Reading a minibinder's interface with a bacterial RidA protein

The starting design is a 66-residue minibinder that lies against a bacterial RidA family protein.

Target: MTNRKPIFAEKAVKPAGQYSHAIVANGFVHVSGQGPHHPETGALPEDFAGEVRQTLRNLEIILKAAGTDLAHVVKVNSYLSDLGRFQEYNAIYAEFFPTEPPARTTIGCQLNNIQVEIDCVAVLPAA

Starting binder: RKFKVYAKKKDGKYYFRVYNKDKKKYSDEYISYSNYSPILASKDGKFYVYYYDKNDDFRYIDLSSK

Structure prediction before any mutation:
């Protein structure tokens, strides 16, 4: 029997399908892939750096609803529509993970009219 | 691109202005009370700048009138 708790964050972008914002199980927080749309208006940032920033902020909203934060992220999966932007991605990413960065995978793939999607796994902080 | 955001970080805040490229005109200065940079965004041809007020509340500037 798996003890799992779904998380639906009120302030996050509403799920576009049959999935939770995150699942908490065994002290880990598994966060669904987030895109760069603003959670209240659906507006898309005007450049790649803005898309990365908004996507990471959207992850942060979900992490905080689950009782953790970006500092407790242990794994990041990054999906870029253009791997030629990898170094630009790294520069913006570092604003959100300035110390003790998580493990990370980055791939290039087709995305639906967005330049970046990110998911992650975090741990709950120690009690 | 019709608008550009010029932002400078100082003391945990961002001081920023919006430039309208078509009108060649800068906005007055805005303050975002956050370590996160303000973000220029659009939907359906309307432009916005997203930022934070001093209560850590989401705010935006609708640029339709700028």
């Amino acid at each position: 029997m798996t003890n799992r708790k779904p998380i639906f964050a009120e302030k996050a972008v509403k799920p576009a399908g049959q999935y939770s914002h995150a699942i908490v199980a065994n002290g880990f927080v598994h966060v669904s892939g987030q895109g760069p749309h603003h959670p209240e208006t659906g507006a898309l940032p005007e450049d790649f750096a803005g898309e990365v920033r908004q996507t990471l902020r959207n992850l942060e909203i979900i992490l905080k609803a689950a009782g953790t934060d970006l500092a407790h992220v242990v794994k990041v999966n990054s999906y870029l529509s253009d791997l030629g932007r990898f170094q630009e991605y790294n520069a913006i990413y570092a604003e959100f993970f300035p110390t003790e960065p998580p493990a990370r995978t980055t791939i290039g793939c087709q995305l639906n009219n967005i330049q970046v999607e990110i998911d992650c796994v975090a741990v709950l902080p120690a009690a | 691109r019709k608008f550009k955001v010029y932002a400078k970080k100082k003391d945990g805040k961002y001081y920023f202005r919006v430039y309208n490229k078509d009108k060649k005109k800068y906005s007055d200065e805005y303050i975002s009370y956050s370590n996160y940079s303000p973000i220029l965004a659009s939907k359906d041809g309307k432009f916005y700048v997203y930022y934070y007020d001093k209560n850590d509340d989401f705010r935006y500037i609708d640029l339709s009138s700028k």

The binder's fifth strand pairs backbone to backbone with the target's short strand around Leu44. Its sixth and seventh strands reach the target loop containing His38, while a binder loop rests near the target's helical Arg53, Arg57 and Glu60.

All structures and binding outcomes here are computed predictions, not measurements. Each design makes one swap in the parent, the best binder so far, and is compared with it.

Q: Imagine a binder that differs from the parent only by Tyr50Phe. How would its affinity compare?

A: Predicted affinity is comparable, so the parent stays. Removing this sixth-strand hydroxyl costs a hydrogen bond to the target's Thr41. The ring still meets target His38 and Ala43 and now touches Gln54, which may offset the loss.

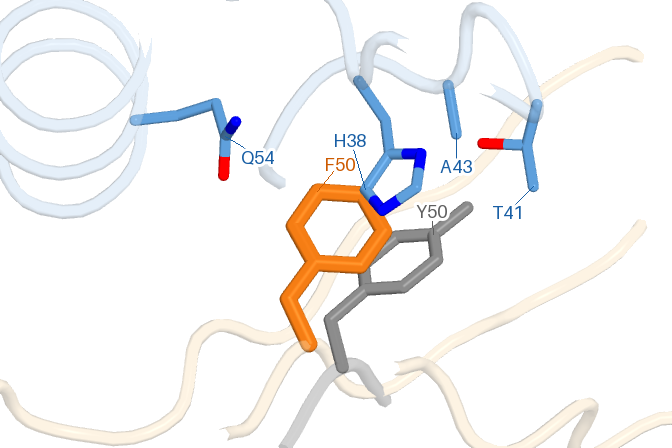
Tyr50Phe beside target His38, Thr41, Ala43 and Gln54, with the old side chain gray, the new one orange and target residues blue. Here and below, any dashes link polar atoms that lie close in one sampled model; a bond that most other predictions lack is treated as absent in the text.

Q: Does Leu40Tyr improve or worsen binding?

A: It worsens predicted binding. The binder's Leu40 lies against target Glu46 and shares a backbone hydrogen bond with it. The variant has no reliable modelled pose, but a bulky ring might disturb that strand pairing.

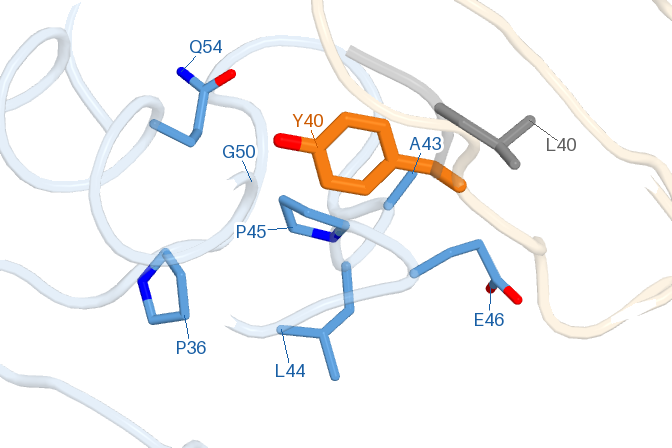
Leu40Tyr, laid onto the parent's pose, near target Leu44, Pro45 and Glu46.

Q: Briefly: Ala41Val and binding?

A: Binding is predicted to suffer. This fifth-strand alanine nestles against the target's Ala43 and Pro45. With valine the binder cannot be placed with confidence, perhaps because a branched side chain needs too much room.

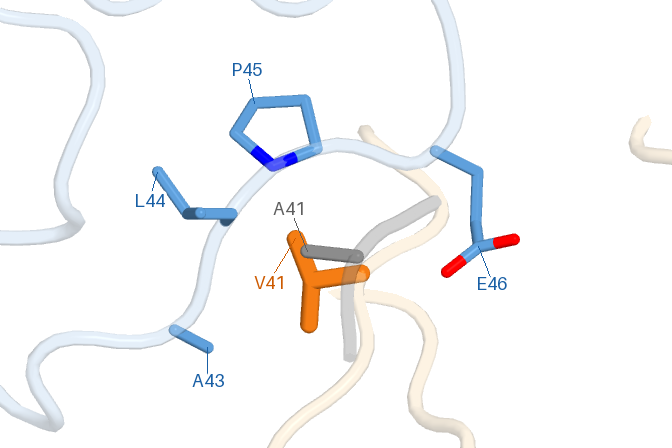
Ala41Val beside target Ala43 and Pro45.

Q: Any binding benefit from Tyr36Phe?

A: No predicted benefit or harm, and the parent stands. This loop residue gives up its hydrogen bond to target Glu60 and its contact with Arg57, but stays against Phe96. The hydroxyl therefore seems dispensable.

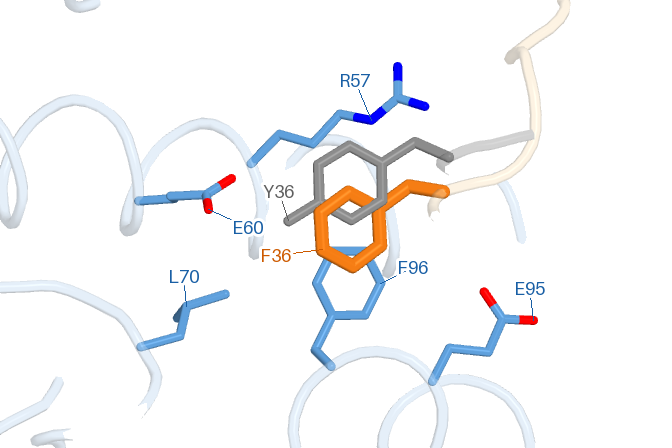
Tyr36Phe near target Arg57, Glu60 and Phe96.

Q: What's the likely effect of Lys43Pro?

A: A predicted loss in binding. The binder's Lys43 rests on target Gly42 and Ala43, and the variant's pose is uncertain. Proline restricts the backbone and lacks an amide hydrogen, which could distort the fifth strand.

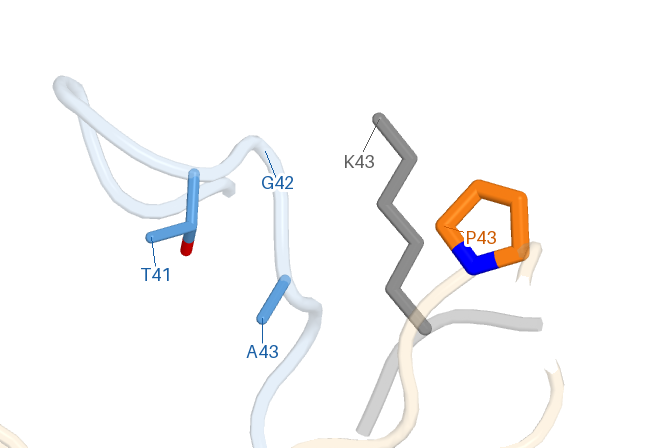
Lys43Pro, laid onto the parent's pose, near target Thr41, Gly42 and Ala43.

Q: Suppose the only change is Phe58Leu. How does affinity compare?

A: It is computed to be roughly unchanged, and the swap is not kept. Leucine preserves this seventh-strand position's contact with target His38, so an aromatic ring appears unnecessary. Next door, binder Asp57 gains a salt bridge to target Lys11, while binder Ser37 leaves target Arg53.

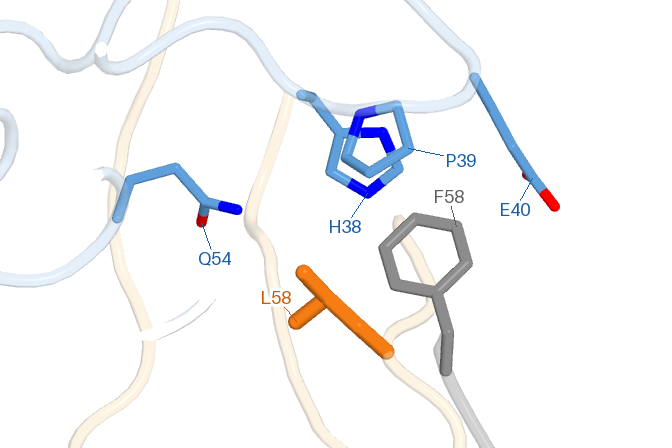
Phe58Leu near target His38 and Gln54.

Q: Can you tell me whether Phe58Gln helps or hurts binding?

A: It improves predicted binding, and this design becomes the parent. Contact with target His38 gives way to a hydrogen bond with target Gln54. Since leucine made no difference, the gain plausibly comes from glutamine's amide finding a polar partner.

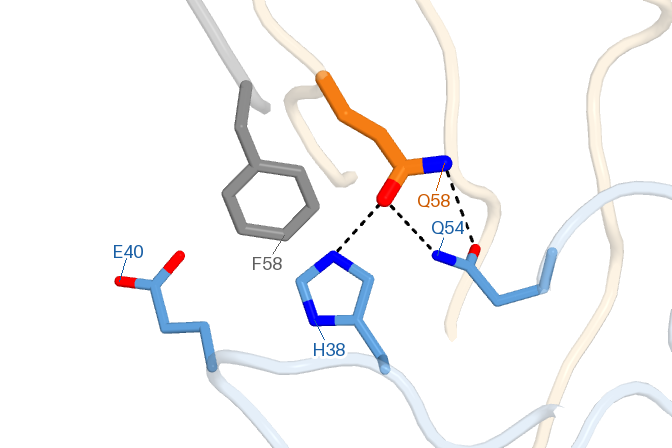
Phe58Gln near target His38, Glu40 and Gln54.

Q: In short, what does Lys43His do?

A: It impairs modelled binding. Histidine replaces the lysine lying along target Gly42 and Ala43, and no dependable pose emerges. Proline also fared worse, so this spot may prefer lysine's length, flexibility or charge.

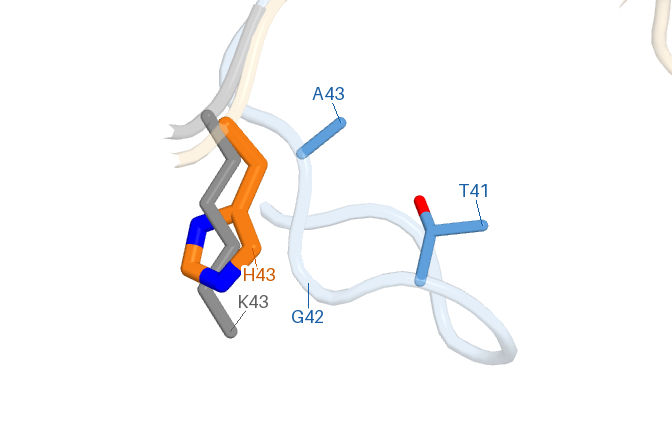
Lys43His beside target Thr41, Gly42 and Ala43.

Q: Is anything gained from Ile39Thr?

A: No, it is a predicted liability. The binder's Ile39 fits between target Pro45 and the helix carrying Gly50, Arg53 and Gln54. The variant's placement is unresolved, but smaller, more polar threonine probably fills this space poorly.

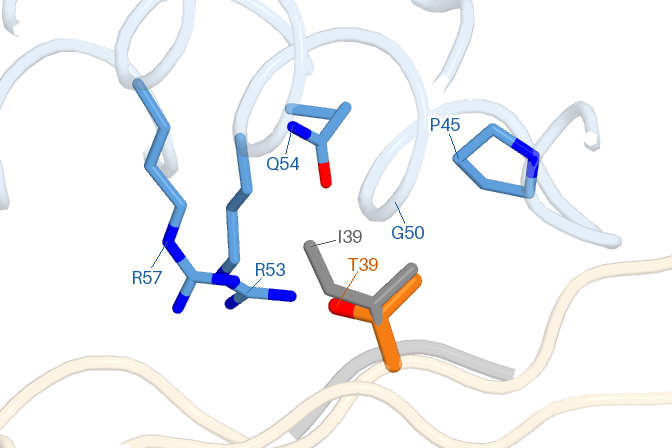
Ile39Thr among target Pro45, Gly50, Arg53, Gln54 and Arg57.

Q: What should we expect from Asp56Leu?

A: Weaker predicted binding. In the parent, this seventh-strand aspartate forms a salt bridge with the target's Lys64. Leucine makes no lasting contact with the target, so the lost charge pair is the likely cost.

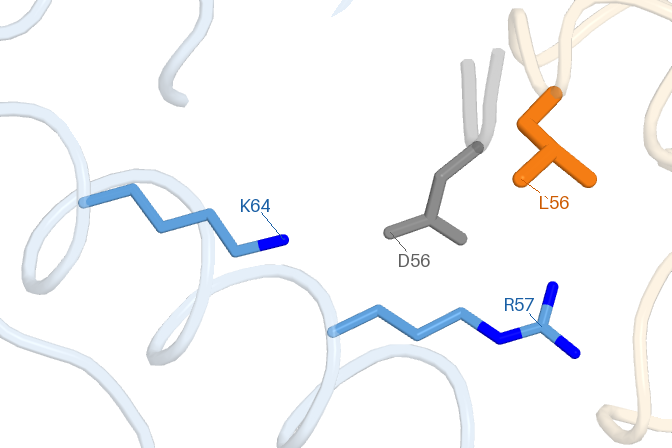
Asp56Leu near target Arg57 and Lys64.

Q: Picture the parent with just Ser37Gln. Where does its affinity fall?

A: At about the same predicted level, leaving the parent in place. Both serine and glutamine touch the target's Arg53 from this binder loop, and the longer side chain finds no new partner.

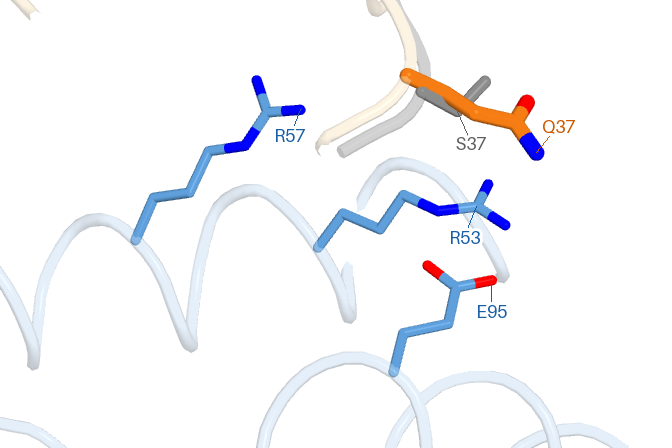
Ser37Gln near target Arg53, Arg57 and Glu95.

Q: Is Phe47Leu better or worse for binding?

A: Worse, by prediction. This sixth-strand phenylalanine leans on the target's Glu46, and with leucine the modelled pose becomes unreliable. The broad ring may cover that side chain better or help support the binder's sheet.

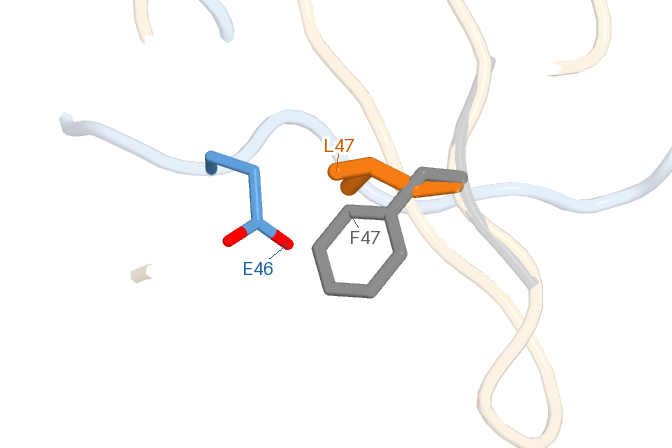
Phe47Leu beside target Glu46.

Q: Briefly: Tyr50Phe, now alongside Gln58?

A: Predicted binding improves greatly, making this the new parent. The hydrogen bond to target Thr41 goes again, but the ring, which in the parent lies against target His38, now also meets Ala43, Pro45 and Gln54. Binder Lys43 gains a hydrogen bond to the target's Thr41 backbone, and binder Gln58 reaches target Pro39.

This swap was neutral alongside Phe58. Perhaps glutamine lets the ring settle more fully into this largely nonpolar patch.

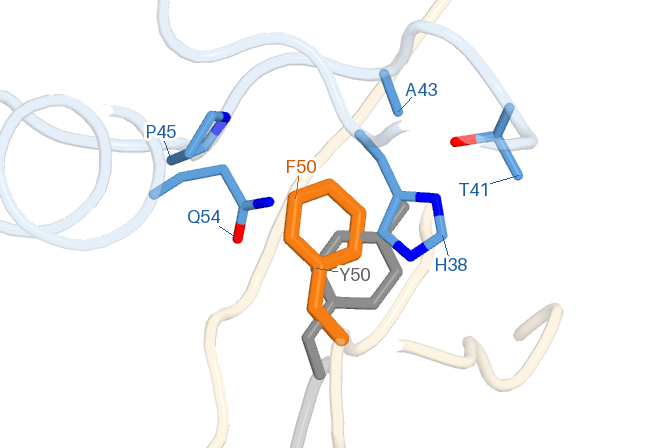
Tyr50Phe among target His38, Thr41, Ala43, Pro45 and Gln54.

Q: Does Tyr26Leu bring any binding benefit?

A: None; it causes a large predicted loss. Neither residue makes sustained target contact from this third-strand position. Yet binder Tyr36 loses its hydrogen bond to target Glu60, and binder Lys43 its bond to target Thr41. Tyr26 may support the fold, though the contacts don't explain so large a drop.

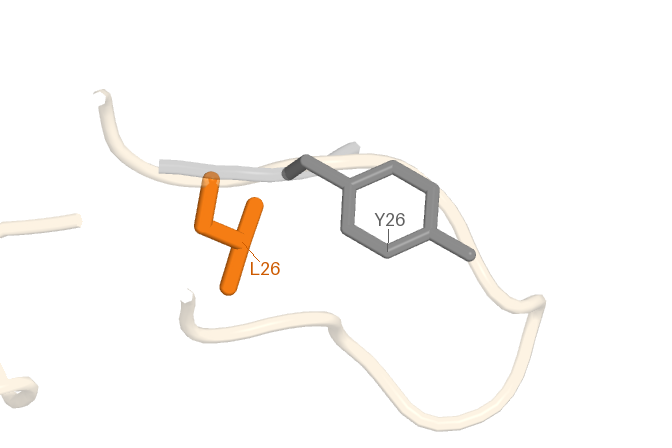
Tyr26Leu, with no target residue close enough to draw.

Q: What is Ser37Glu likely to do?

A: No real change is predicted, so the parent remains. Glutamate keeps the binder's backbone hydrogen bond to target Arg57 and adds a salt bridge to Arg53. Competition from water may leave that charge pair worth little.

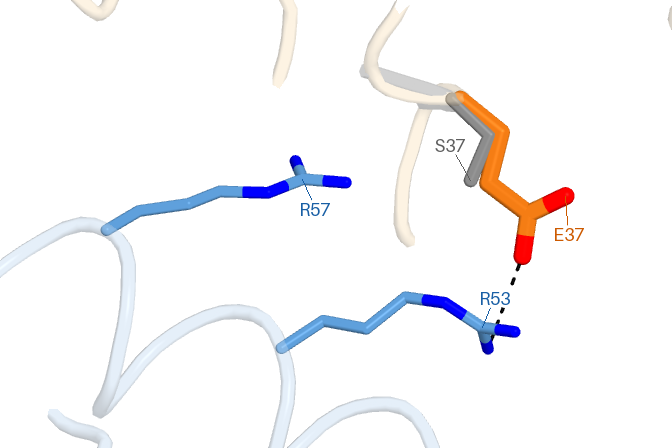
Ser37Glu beside target Arg53 and Arg57.

Q: Imagine changing only Tyr51Ser. How would affinity compare?

A: Predicted affinity is higher, and this design takes over as parent. Neither side chain at this sixth-strand position holds a target contact. Binder Lys43 regains contact with target Gly42, while binder Tyr60 leaves target His38. These shifts don't explain the gain, which may reflect a subtle adjustment of the sheet.

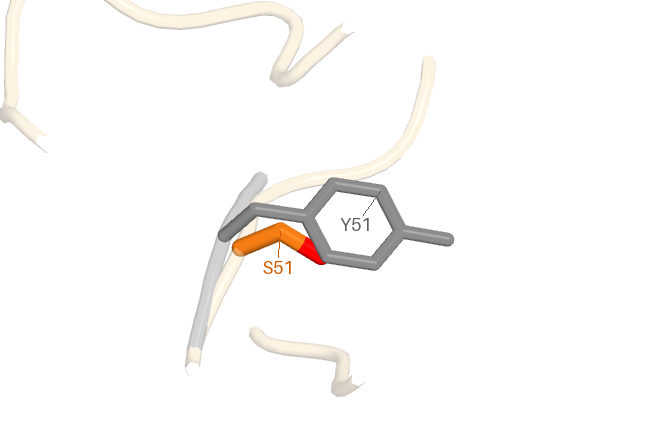
Tyr51Ser, with no target residue near enough to show.

Q: Would Arg59Thr improve or worsen binding?

A: Neither; the prediction is neutral, and arginine stays. Threonine drops the salt bridge to target Glu40 but keeps the backbone hydrogen bond to His38, which binder Tyr60 now touches again. That salt bridge looks optional.

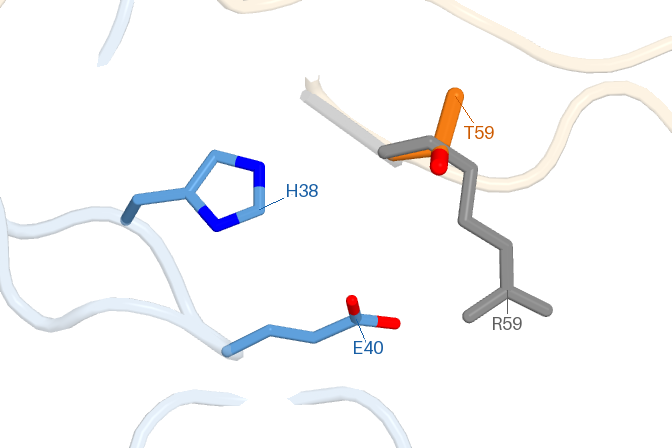
Arg59Thr near target His38 and Glu40.

Q: In brief: Ser37Glu, now alongside Ser51?

A: No effect on predicted binding, so the parent is retained. The salt bridge to target Arg53 forms again and the backbone bond to Arg57 persists, reinforcing the impression that this loop side chain matters little.

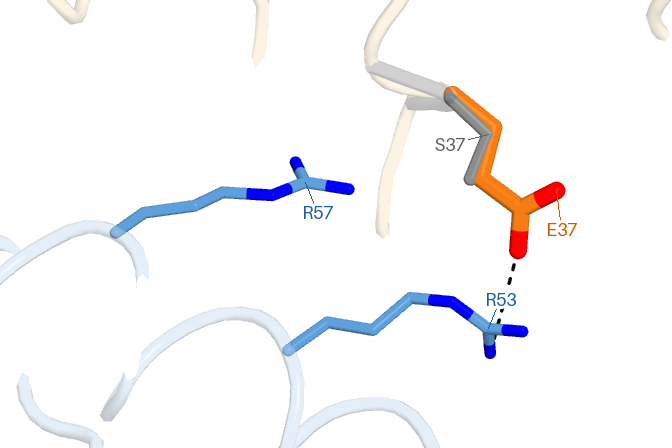
Ser37Glu in the Ser51 parent, beside target Arg53 and Arg57.

The best design overall carries Tyr50Phe/Tyr51Ser/Phe58Gln. It has a confidently modelled interface and is predicted to bind far better than the start.

Final binder: RKFKVYAKKKDGKYYFRVYNKDKKKYSDEYISYSNYSPILASKDGKFYVFSYDKNDDQRYIDLSSK

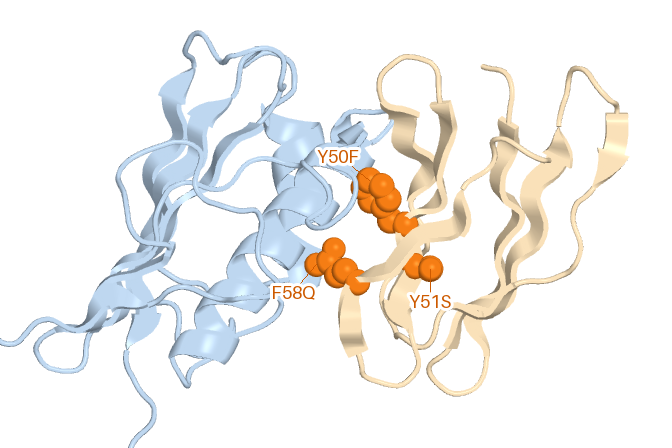
The final complex, with the target pale blue, the binder pale orange and the changed side chains as orange spheres.

For this target, the predictions favor a binder strand that pairs through Leu40 and Ser42 with the target's Glu46 and Leu44. Around that pairing, they favor hydrophobic Ile39 against target Pro45 and the helix, small Ala41, flexible Lys43, and aromatic Phe47 over target Glu46. The largest predicted gain comes from nonpolar Phe50 against target His38, Ala43, Pro45 and Gln54, once the binder also has Gln58.

The preferred polar contacts are specific: binder Gln58 to target Gln54, and binder Asp56 to target Lys64. Salt bridges to target Arg53 or Glu40 make little predicted difference, as does the binder's Tyr36 hydroxyl. Away from the interface, the models prefer tyrosine at binder position 26 and serine at 51.

The changes they disfavor in the binder are extra bulk at 40 or 41, smaller side chains at 39 or 47, proline or histidine at 43, and leucine at 26 or 56.